# Nanobody substitutions against a Bacillaceae pyridine nucleotide-disulfide oxidoreductase

The target was a pyridine nucleotide-disulfide oxidoreductase from Bacillaceae, possibly a single domain of it.

Target sequence: MEETLLDDFKEFLEEYRTSWNSVNPERMSAHQSKDLEVRWANPEAIVSDWGDEEAKQGWNEAYKQYQGRNPEWLFEDVLIEINKQKEGVAVFWVGFKVDGKMTNAKLLFIETFRKENSKWKKIREYVENSFAS

Starting nanobody, numbered sequentially: EVQLVESGGGLVQPGGSLRLSCAASGFFFFMSPMYWVRQAPGKGLEWVSEITSLDGETKYADSVEGRFTISRDNAKNTLYLQMNSLRPEDTAVYYCAKPNGDEDDLDEDNLSRGQGTLVTVSS

Structure prediction before any mutation:
Amino acid sequence: MEETLLDDFKEFLEEYRTSWNSVNPERMSAHQSKDLEVRWANPEAIVSDWGDEEAKQGWNEAYKQYQGRNPEWLFEDVLIEINKQKEGVAVFWVGFKVDGKMTNAKLLFIETFRKENSKWKKIREYVENSFAS
Amino acid sequence: EVQLVESGGGLVQPGGSLRLSCAASGFFFFMSPMYWVRQAPGKGLEWVSEITSLDGETKYADSVEGRFTISRDNAKNTLYLQMNSLRPEDTAVYYCAKPNGDEDDLDEDNLSRGQGTLVTVSS
């Protein structure tokens, strides 16, 4: 039996999340398409949009601040599917632990991936900060 | 495009207090560490304080520790600096800043910062 596209995507997501927790910005950014479009929204409806280069810088900045503090991102899946355009879509909650302690951080991620040269690449990311002020 | 807009500066007497604000947009504010830096007349940039993005860990220059408090509101994309017990040597233009590359230092080429807000501490 051939592996389904969904099974292939789920297998990729395990590596993607390992990359996320590797605290290595180059390894994490290797999963991004040059066509990546990112949108961040917060409860005050402030919207920020950016692309691949800004996202690479963001991962570098995010990881550097936690060097030596043993950061860990934790994932709780809401939905993993293949859409009609054969893109992988993952919706999940992200929590954050550092210095052995859970933080109050909780973010909703919606990420869309497309195969480019037989490799899954992130082409779209929407993030919503669920914190109240 | 990164935008950082500082406000809240002014003239205050020694021992007074001010609260600075910085409105941020165009980048991953929630995932970015944030800094306050300052530049006294005729001097270079001096790092004042920093705060991490997700857990809010803070650090301060020795000259301001115990008097200044950095904080952030990730829901509003806003960074704050509460300055108490102000001294004449705190007189400077204060800048909200973020790193903008792979480099570790706070050199001018490695920071994005706003136009600044002037704080003058004088009798």
């Amino acid at each position: 039996m051939e592996e389904t596209l969904l099974d292939d995507f789920k297998e990729f997501l395990e590596e993607y999340r390992t990359s996320w927790n590797s605290v290595n910005p180059e390894r994490m950014s290797a999963h991004q398409s040059k066509d990546l479009e990112v949108r961040w929204a917060n409860p005050e409806a402030i919207v920020s949009d950016w692309g691949d280069e800004e996202a690479k810088q963001g991962w570098n900045e995010a990881y550097k601040q936690y060097q030596g503090r043993n950061p860990e991102w934790l994932f709780e899946d809401v939905l993993i599917e293949i859409n009609k355009q054969k893109e992988g879509v993952a919706v999940f909650w992200v929590g954050f632990k550092v210095d052995g302690k859970m933080t109050n951080a909780k973010l909703l991620f919606i990420e869309t991936f497309r195969k480019e040269n037989s490799k899954w690449k992130k082409i779209r990311e929407y993030v919503e900060n669920s914190f109240a002020s | 495009e990164v935008q950082l807009v500082e406000s809240g500066g002014g003239l205050v007497q020694p021992g007074g207090s001010l609260r600075l604000s910085c409105a941020a947009s165009g980048f991953f504010f929630f995932m970015s560490p944030m800094y306050w830096v300052r530049q006294a007349p005729g001097k270079g940039l001096e790092w004042v304080s920093e705060i991490t993005s997700l857990d809010g860990e803070t650090k301060y220059a020795d000259s301001v520790e115990g008097r200044f408090t950095i904080s952030r509101d990730n829901a509003k994309n806003t960074l704050y600096l509460q300055m108490n017990s102000l001294r004449p040597e705190d007189t400077a233009v204060y800048y909200c800043a973020k790193p903008n590359g792979d480099e570790d230092d706070l050199d001018e080429d490695n920071l994005s910062r706003g136009q600044g807000t002037l704080v003058t501490v004088s009798s």

All structures and effects described here came from computational prediction rather than measurement.

## Round 1: T52S, P99L

With T52S and P99L, predicted binding was far weaker. T52 in CDR2 had rested against target Y66, and P99 in CDR3 against target E61. Serine removes a methyl group and leucine frees a constrained backbone, but the variant could not be placed reliably, leaving the cause unclear.

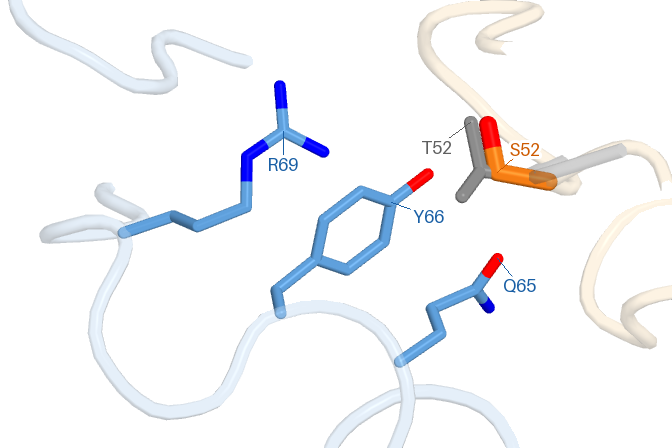
T52S near target Q65, Y66 and R69, with the old side chain gray, the new one orange and target residues blue. The close-ups each come from a single predicted structure, whose polar contacts are dashed; a bond that most other predictions lack is treated as absent in the text.

## Round 2: F28I, T52A, P99L

F28I, T52A and P99L were predicted to impair binding. In CDR1, I28 kept target W40 and W50 but exchanged V38 and A55 for E54. A52 still met target Y66, while L99 only grazed E61. Framework N74 also lost its backbone hydrogen bond to target N129, so no single loss could be blamed.

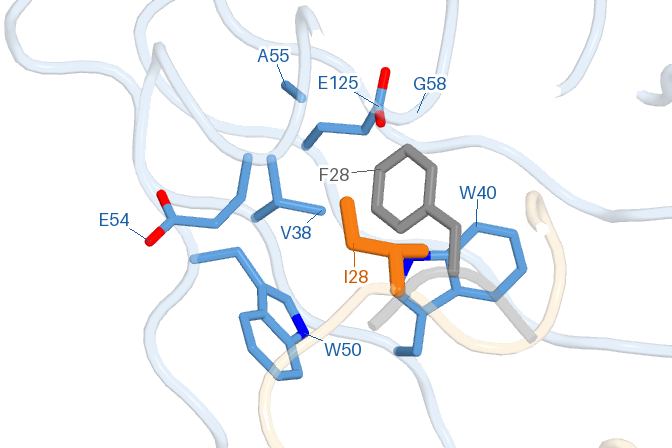
F28I among target V38, W40, W50, E54 and A55.

## Round 3: F28P, S53K

Pairing F28P with S53K was expected to reduce affinity sharply. No dependable complex emerged, so the reasons are inferred. Proline would remove the ring lying against target W40 and W50, and a long lysine might disrupt the hydrogen bonds between CDR2's S53 and target Q65.

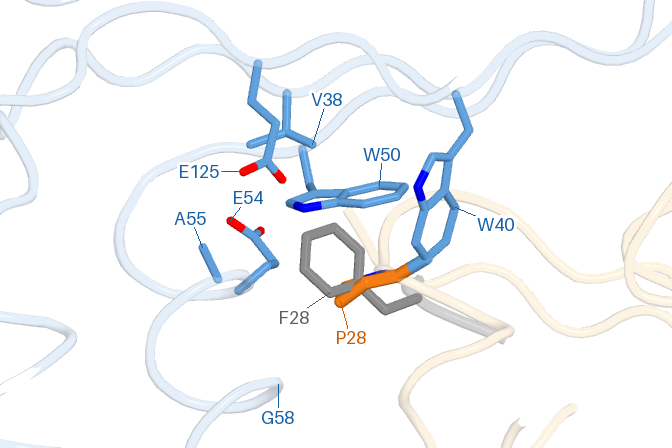
F28P beside target V38, W40 and W50.

## Round 4: T52S, L54F, N100F

Predicted binding weakened with T52S, L54F and N100F. L54 had nestled among target Y66, W73 and F96, while N100 had made a backbone hydrogen bond with target Q57. A rigid phenyl ring may fit that aromatic cluster less well than leucine, although the variant's placement was too uncertain to tell.

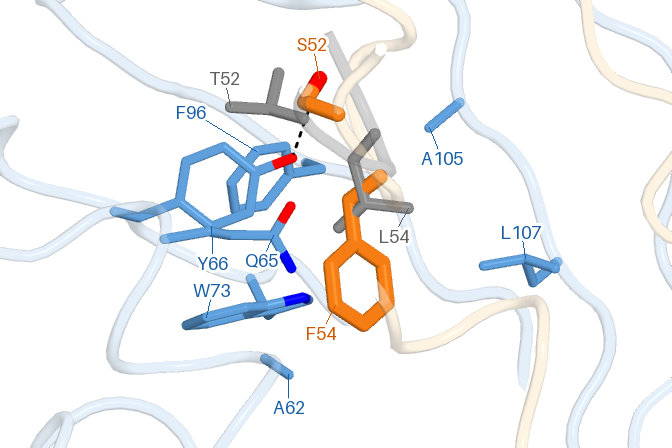
L54F and T52S with target Y66, W73 and F96.

## Round 5: F27K, N100V, D104E

F27K, N100V and D104E left predicted binding essentially unchanged, and the starting design remained the incumbent. K27 gained packing against target W50 and a salt bridge to E54. In CDR3, V100 lost the bond to target Q57, and E104 touched target K64 without the former salt bridge. Gains and losses plausibly cancelled.

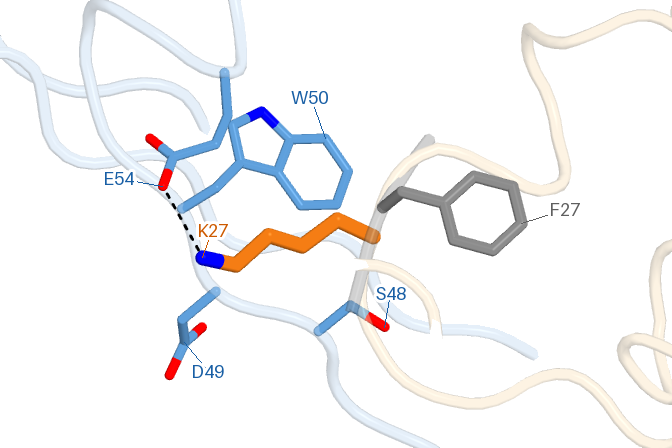
F27K near target S48, W50 and E54.

## Round 6: F28I, P33A, G56F

Together, F28I, P33A and G56F were predicted to improve binding, and this variant became the incumbent. I28 retained target W40 and W50, A33 kept target Q65 but released E61, and F56, like the glycine before it, found no consistent partner.

Binder M31 gained packing against target G58 and a hydrogen bond between its backbone and that of A62. Smaller residues on either side may have let CDR1 settle against this helix, though no substitution was tested alone.

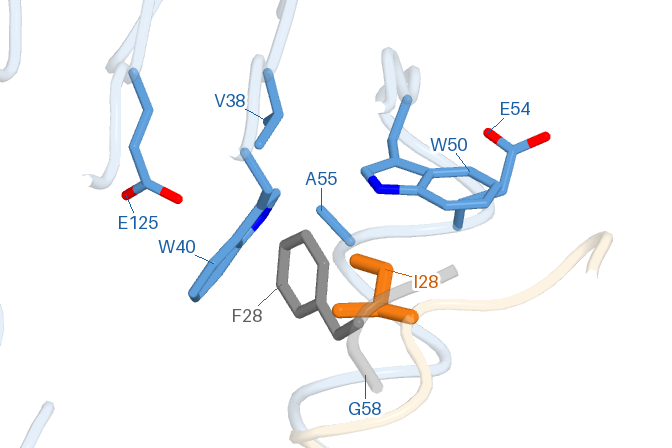
F28I with target W40, W50, A55 and G58.

## Round 7: F30W, S53A, D55T

The combination of F30W, S53A and D55T was expected to reduce affinity. W30 added contacts with target F109 and F131, but A53 lost the side-chain hydrogen bond to target Q65. T55 gave up a hydrogen bond to target Y66, contact with V98 and the salt bridge to R69. Extra hydrophobic contact apparently could not replace these polar interactions.

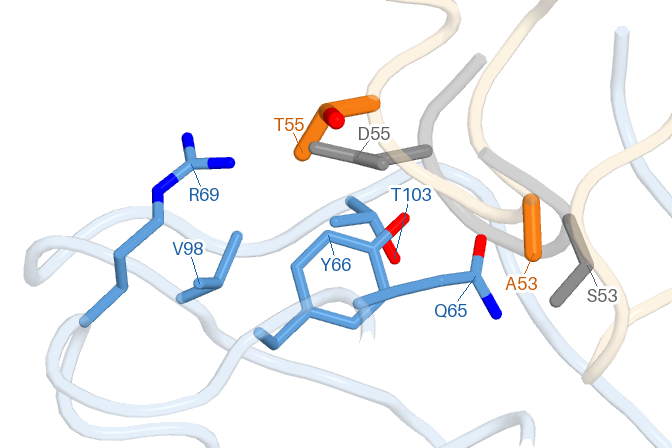
D55T and S53A beside target Q65, Y66 and R69.

## Round 8: F30Y, S32Q, E57D

Predicted affinity stayed about level with F30Y, S32Q and E57D, which were not carried forward. Y30 reached target V127, Q32 hydrogen-bonded to target E61, and D57 formed a salt bridge with target R69. Losses elsewhere, including binder I28's contact with target W40, may have offset these additions.

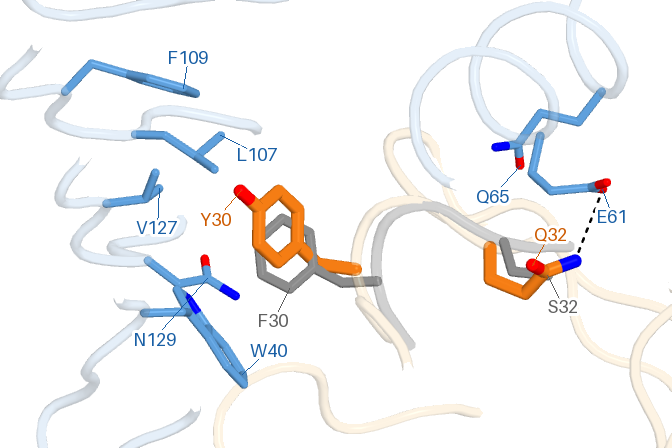
F30Y and S32Q near target W40, E61, L107 and V127.

## Round 9: S53E, D55W, E57Q

S53E, D55W and E57Q made predicted binding much weaker, with no trustworthy arrangement to inspect. In the incumbent, S53 bonded to target Q65, while D55 and E57 both met target R69. Removing both negative charges beside that arginine, while enlarging two closely engaged side chains, could explain the result.

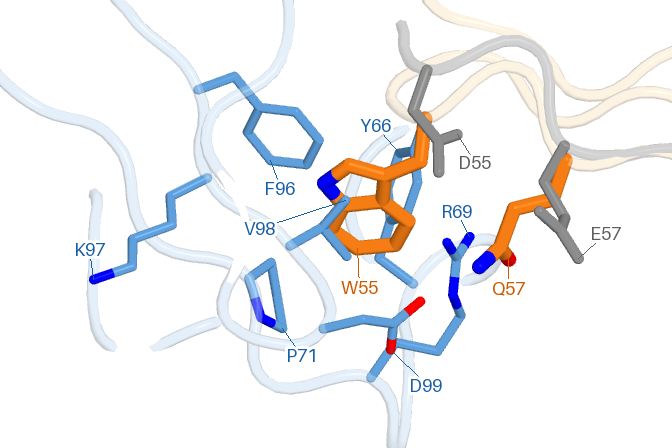
D55W and E57Q, overlaid on the earlier design's pose, with target Y66, R69 and V98.

## Round 10: G26R, D55Q, D104L

A large reduction in affinity was expected from G26R, D55Q and D104L. G26 and D104 had only brushed target W50 and K64, respectively. Suspicion therefore fell on position 55, since neutral glutamine cannot form the salt bridge to target R69, but the modelled complex was too uncertain to confirm this.

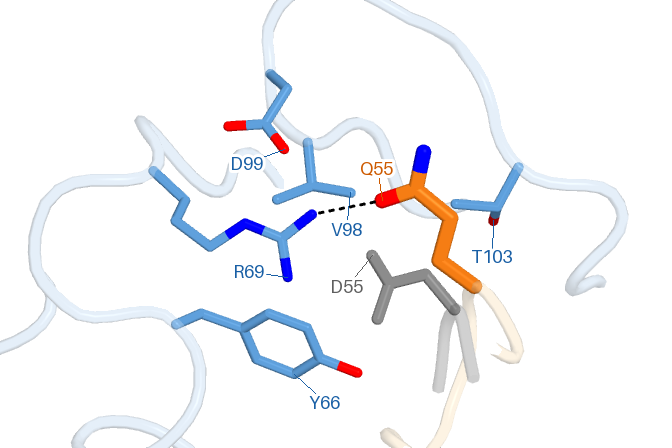
D55Q among target Y66, R69, V98 and D99.

## Round 11: F30G, S32A, D104T

Predicted binding was stronger with F30G, S32A and D104T, and all three joined the incumbent. G30 surrendered most of the packing against target W40 and L107, A32 loosened contact with target E61, and T104 remained marginal beside target K64.

Binder D55 gained contact with target T103 and no longer sat close to the negatively charged D99. Relief of crowding or repulsion is possible, but the contacts did not clearly explain the gain.

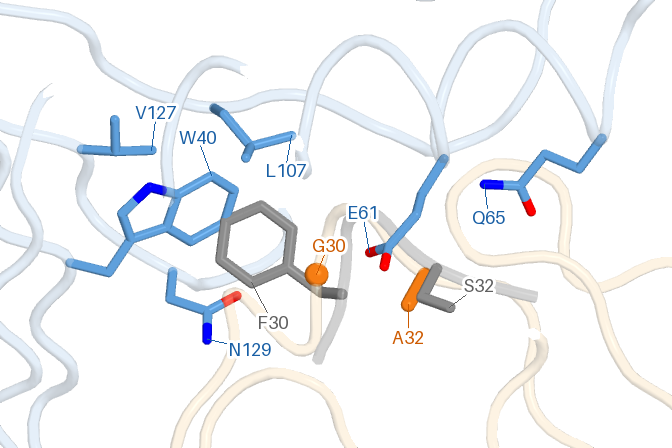
F30G and S32A with target W40, E61, Q65 and L107.

## Round 12: F27R, D55T

F27R and D55T were predicted to impair binding severely. R27 leaned on target W50, and T55 preserved the hydrogen bonds to target Y66. However, T55 lost the salt bridge to target R69 and traded V98 and T103 for F96, while binder I28 left target W40 and W50. Disruption in either loop could have been responsible.

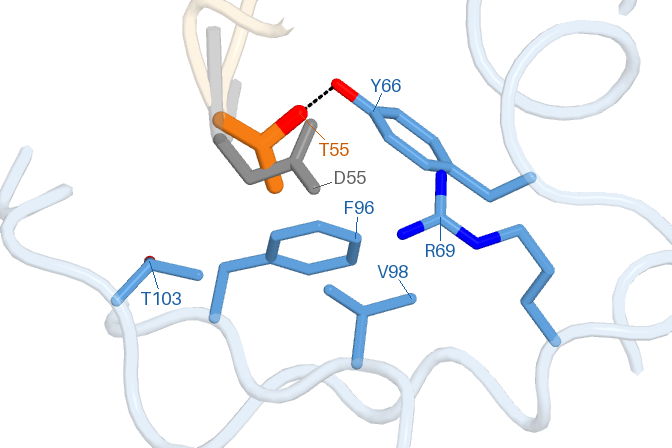
D55T near target Y66, R69, F96, V98 and T103.

## Round 13: S53H, L54E, D102W

With S53H, L54E and D102W, predicted binding became far weaker, and no reliable binding geometry was found. D102 had only skimmed target K64, making the CDR2 substitutions likelier causes. Histidine could crowd target Q65, and glutamate would put a charge where leucine had met target Y66, W73 and F96.

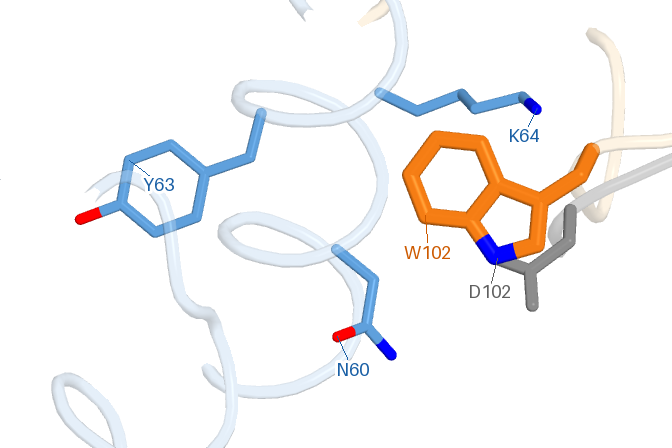
D102W, overlaid on the earlier design's pose, beside target N60, Y63 and K64.

## Round 14: A33H, F56W

A33H and F56W were expected to reduce affinity. H33 contacted target Q65 as alanine had, and W56 retained the contact with target F131 that F56 had acquired by then. The larger side chains found no new partners, and the contacts offered no explanation for the decline.

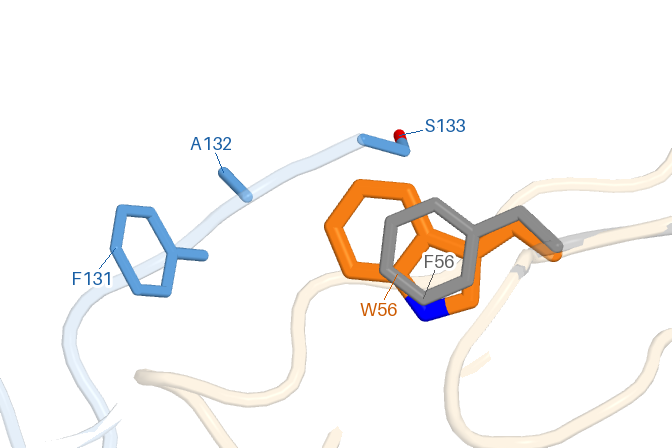
F56W beside target F131, A132 and S133.

## Round 15: I28F, G30F

The reversions I28F and G30F weakened predicted binding. F28 recovered target V38 and A55, and F30 lay against target W40, L107 and V127, but binder M31 lost its contact with W40. The two rings may have competed with methionine for the same surface.

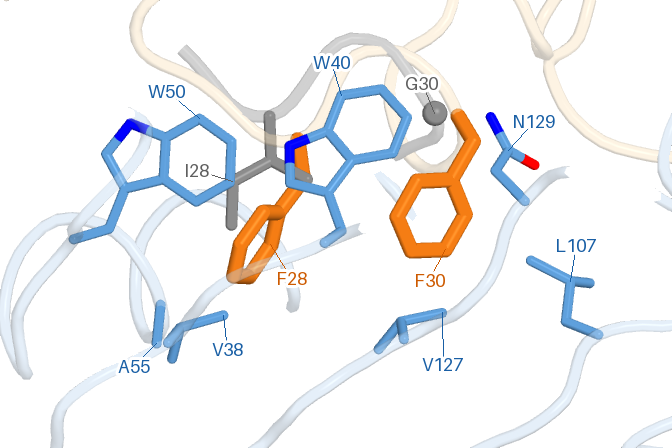
I28F and G30F among target V38, W40, W50 and L107.

## Round 16: P99L, D105E

P99L and D105E were expected to enhance affinity and were both kept. L99 lightly touched target E61 and K64, where proline had grazed only E61. Position 105 had no persistent contact before or after. These small differences did not explain the improvement, though CDR3 flexibility may have changed. P99L had also appeared in the setbacks of rounds 1 and 2, suggesting that its companions or background mattered.

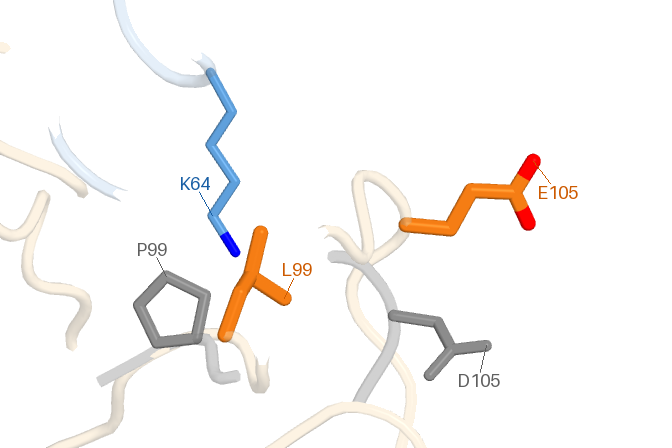
P99L and D105E with target K64.

## The combined design: F28I, F30G, S32A, P33A, G56F, P99L, D104T, D105E

The best design combined rounds 6, 11 and 16, and its predicted binding was far stronger than that of the starting nanobody.

Final sequence: EVQLVESGGGLVQPGGSLRLSCAASGFIFGMAAMYWVRQAPGKGLEWVSEITSLDFETKYADSVEGRFTISRDNAKNTLYLQMNSLRPEDTAVYYCAKLNGDETELDEDNLSRGQGTLVTVSS

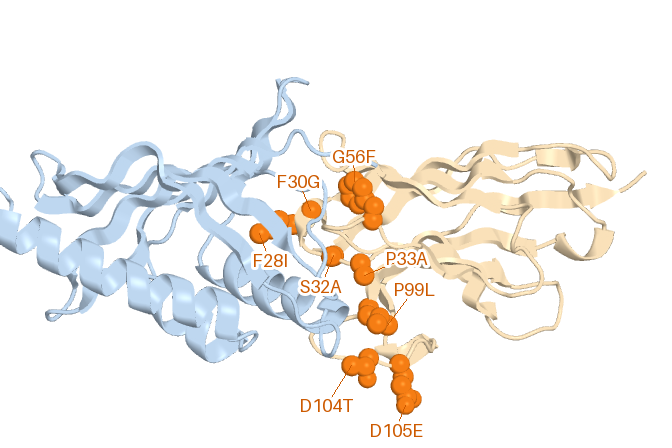
The whole final complex, with the target pale blue, the binder pale orange and the substituted side chains as orange spheres.

In this confidently modelled interface, CDR2 carried much of the contact. The predictions favored a small hydrogen-bonding serine at 53 for target Q65, a hydrophobic leucine at 54 for target Y66, W73 and F96, and aspartate at 55 for target Y66 and R69. Around them, T52 bonded to target Y66, F56 covered target F131 through S133, and E57 paired with target R69.

In CDR1, the predictions favored isoleucine at 28 against target W40 and W50, with small residues at 30, 32 and 33 around M31, which engaged target W40, G58, W59 and A62. CDR3 supplied a positive K98 for target E61 and backbone hydrogen bonds with target K64, while framework R72, N74 and A75 bonded to target S133, N129 and N42.

The predictions argued against replacing binder residues 52 through 55, restoring both phenylalanines at 28 and 30, or enlarging 33 and 56 together. Because substitutions always came in groups, each of these preferences remained an inference.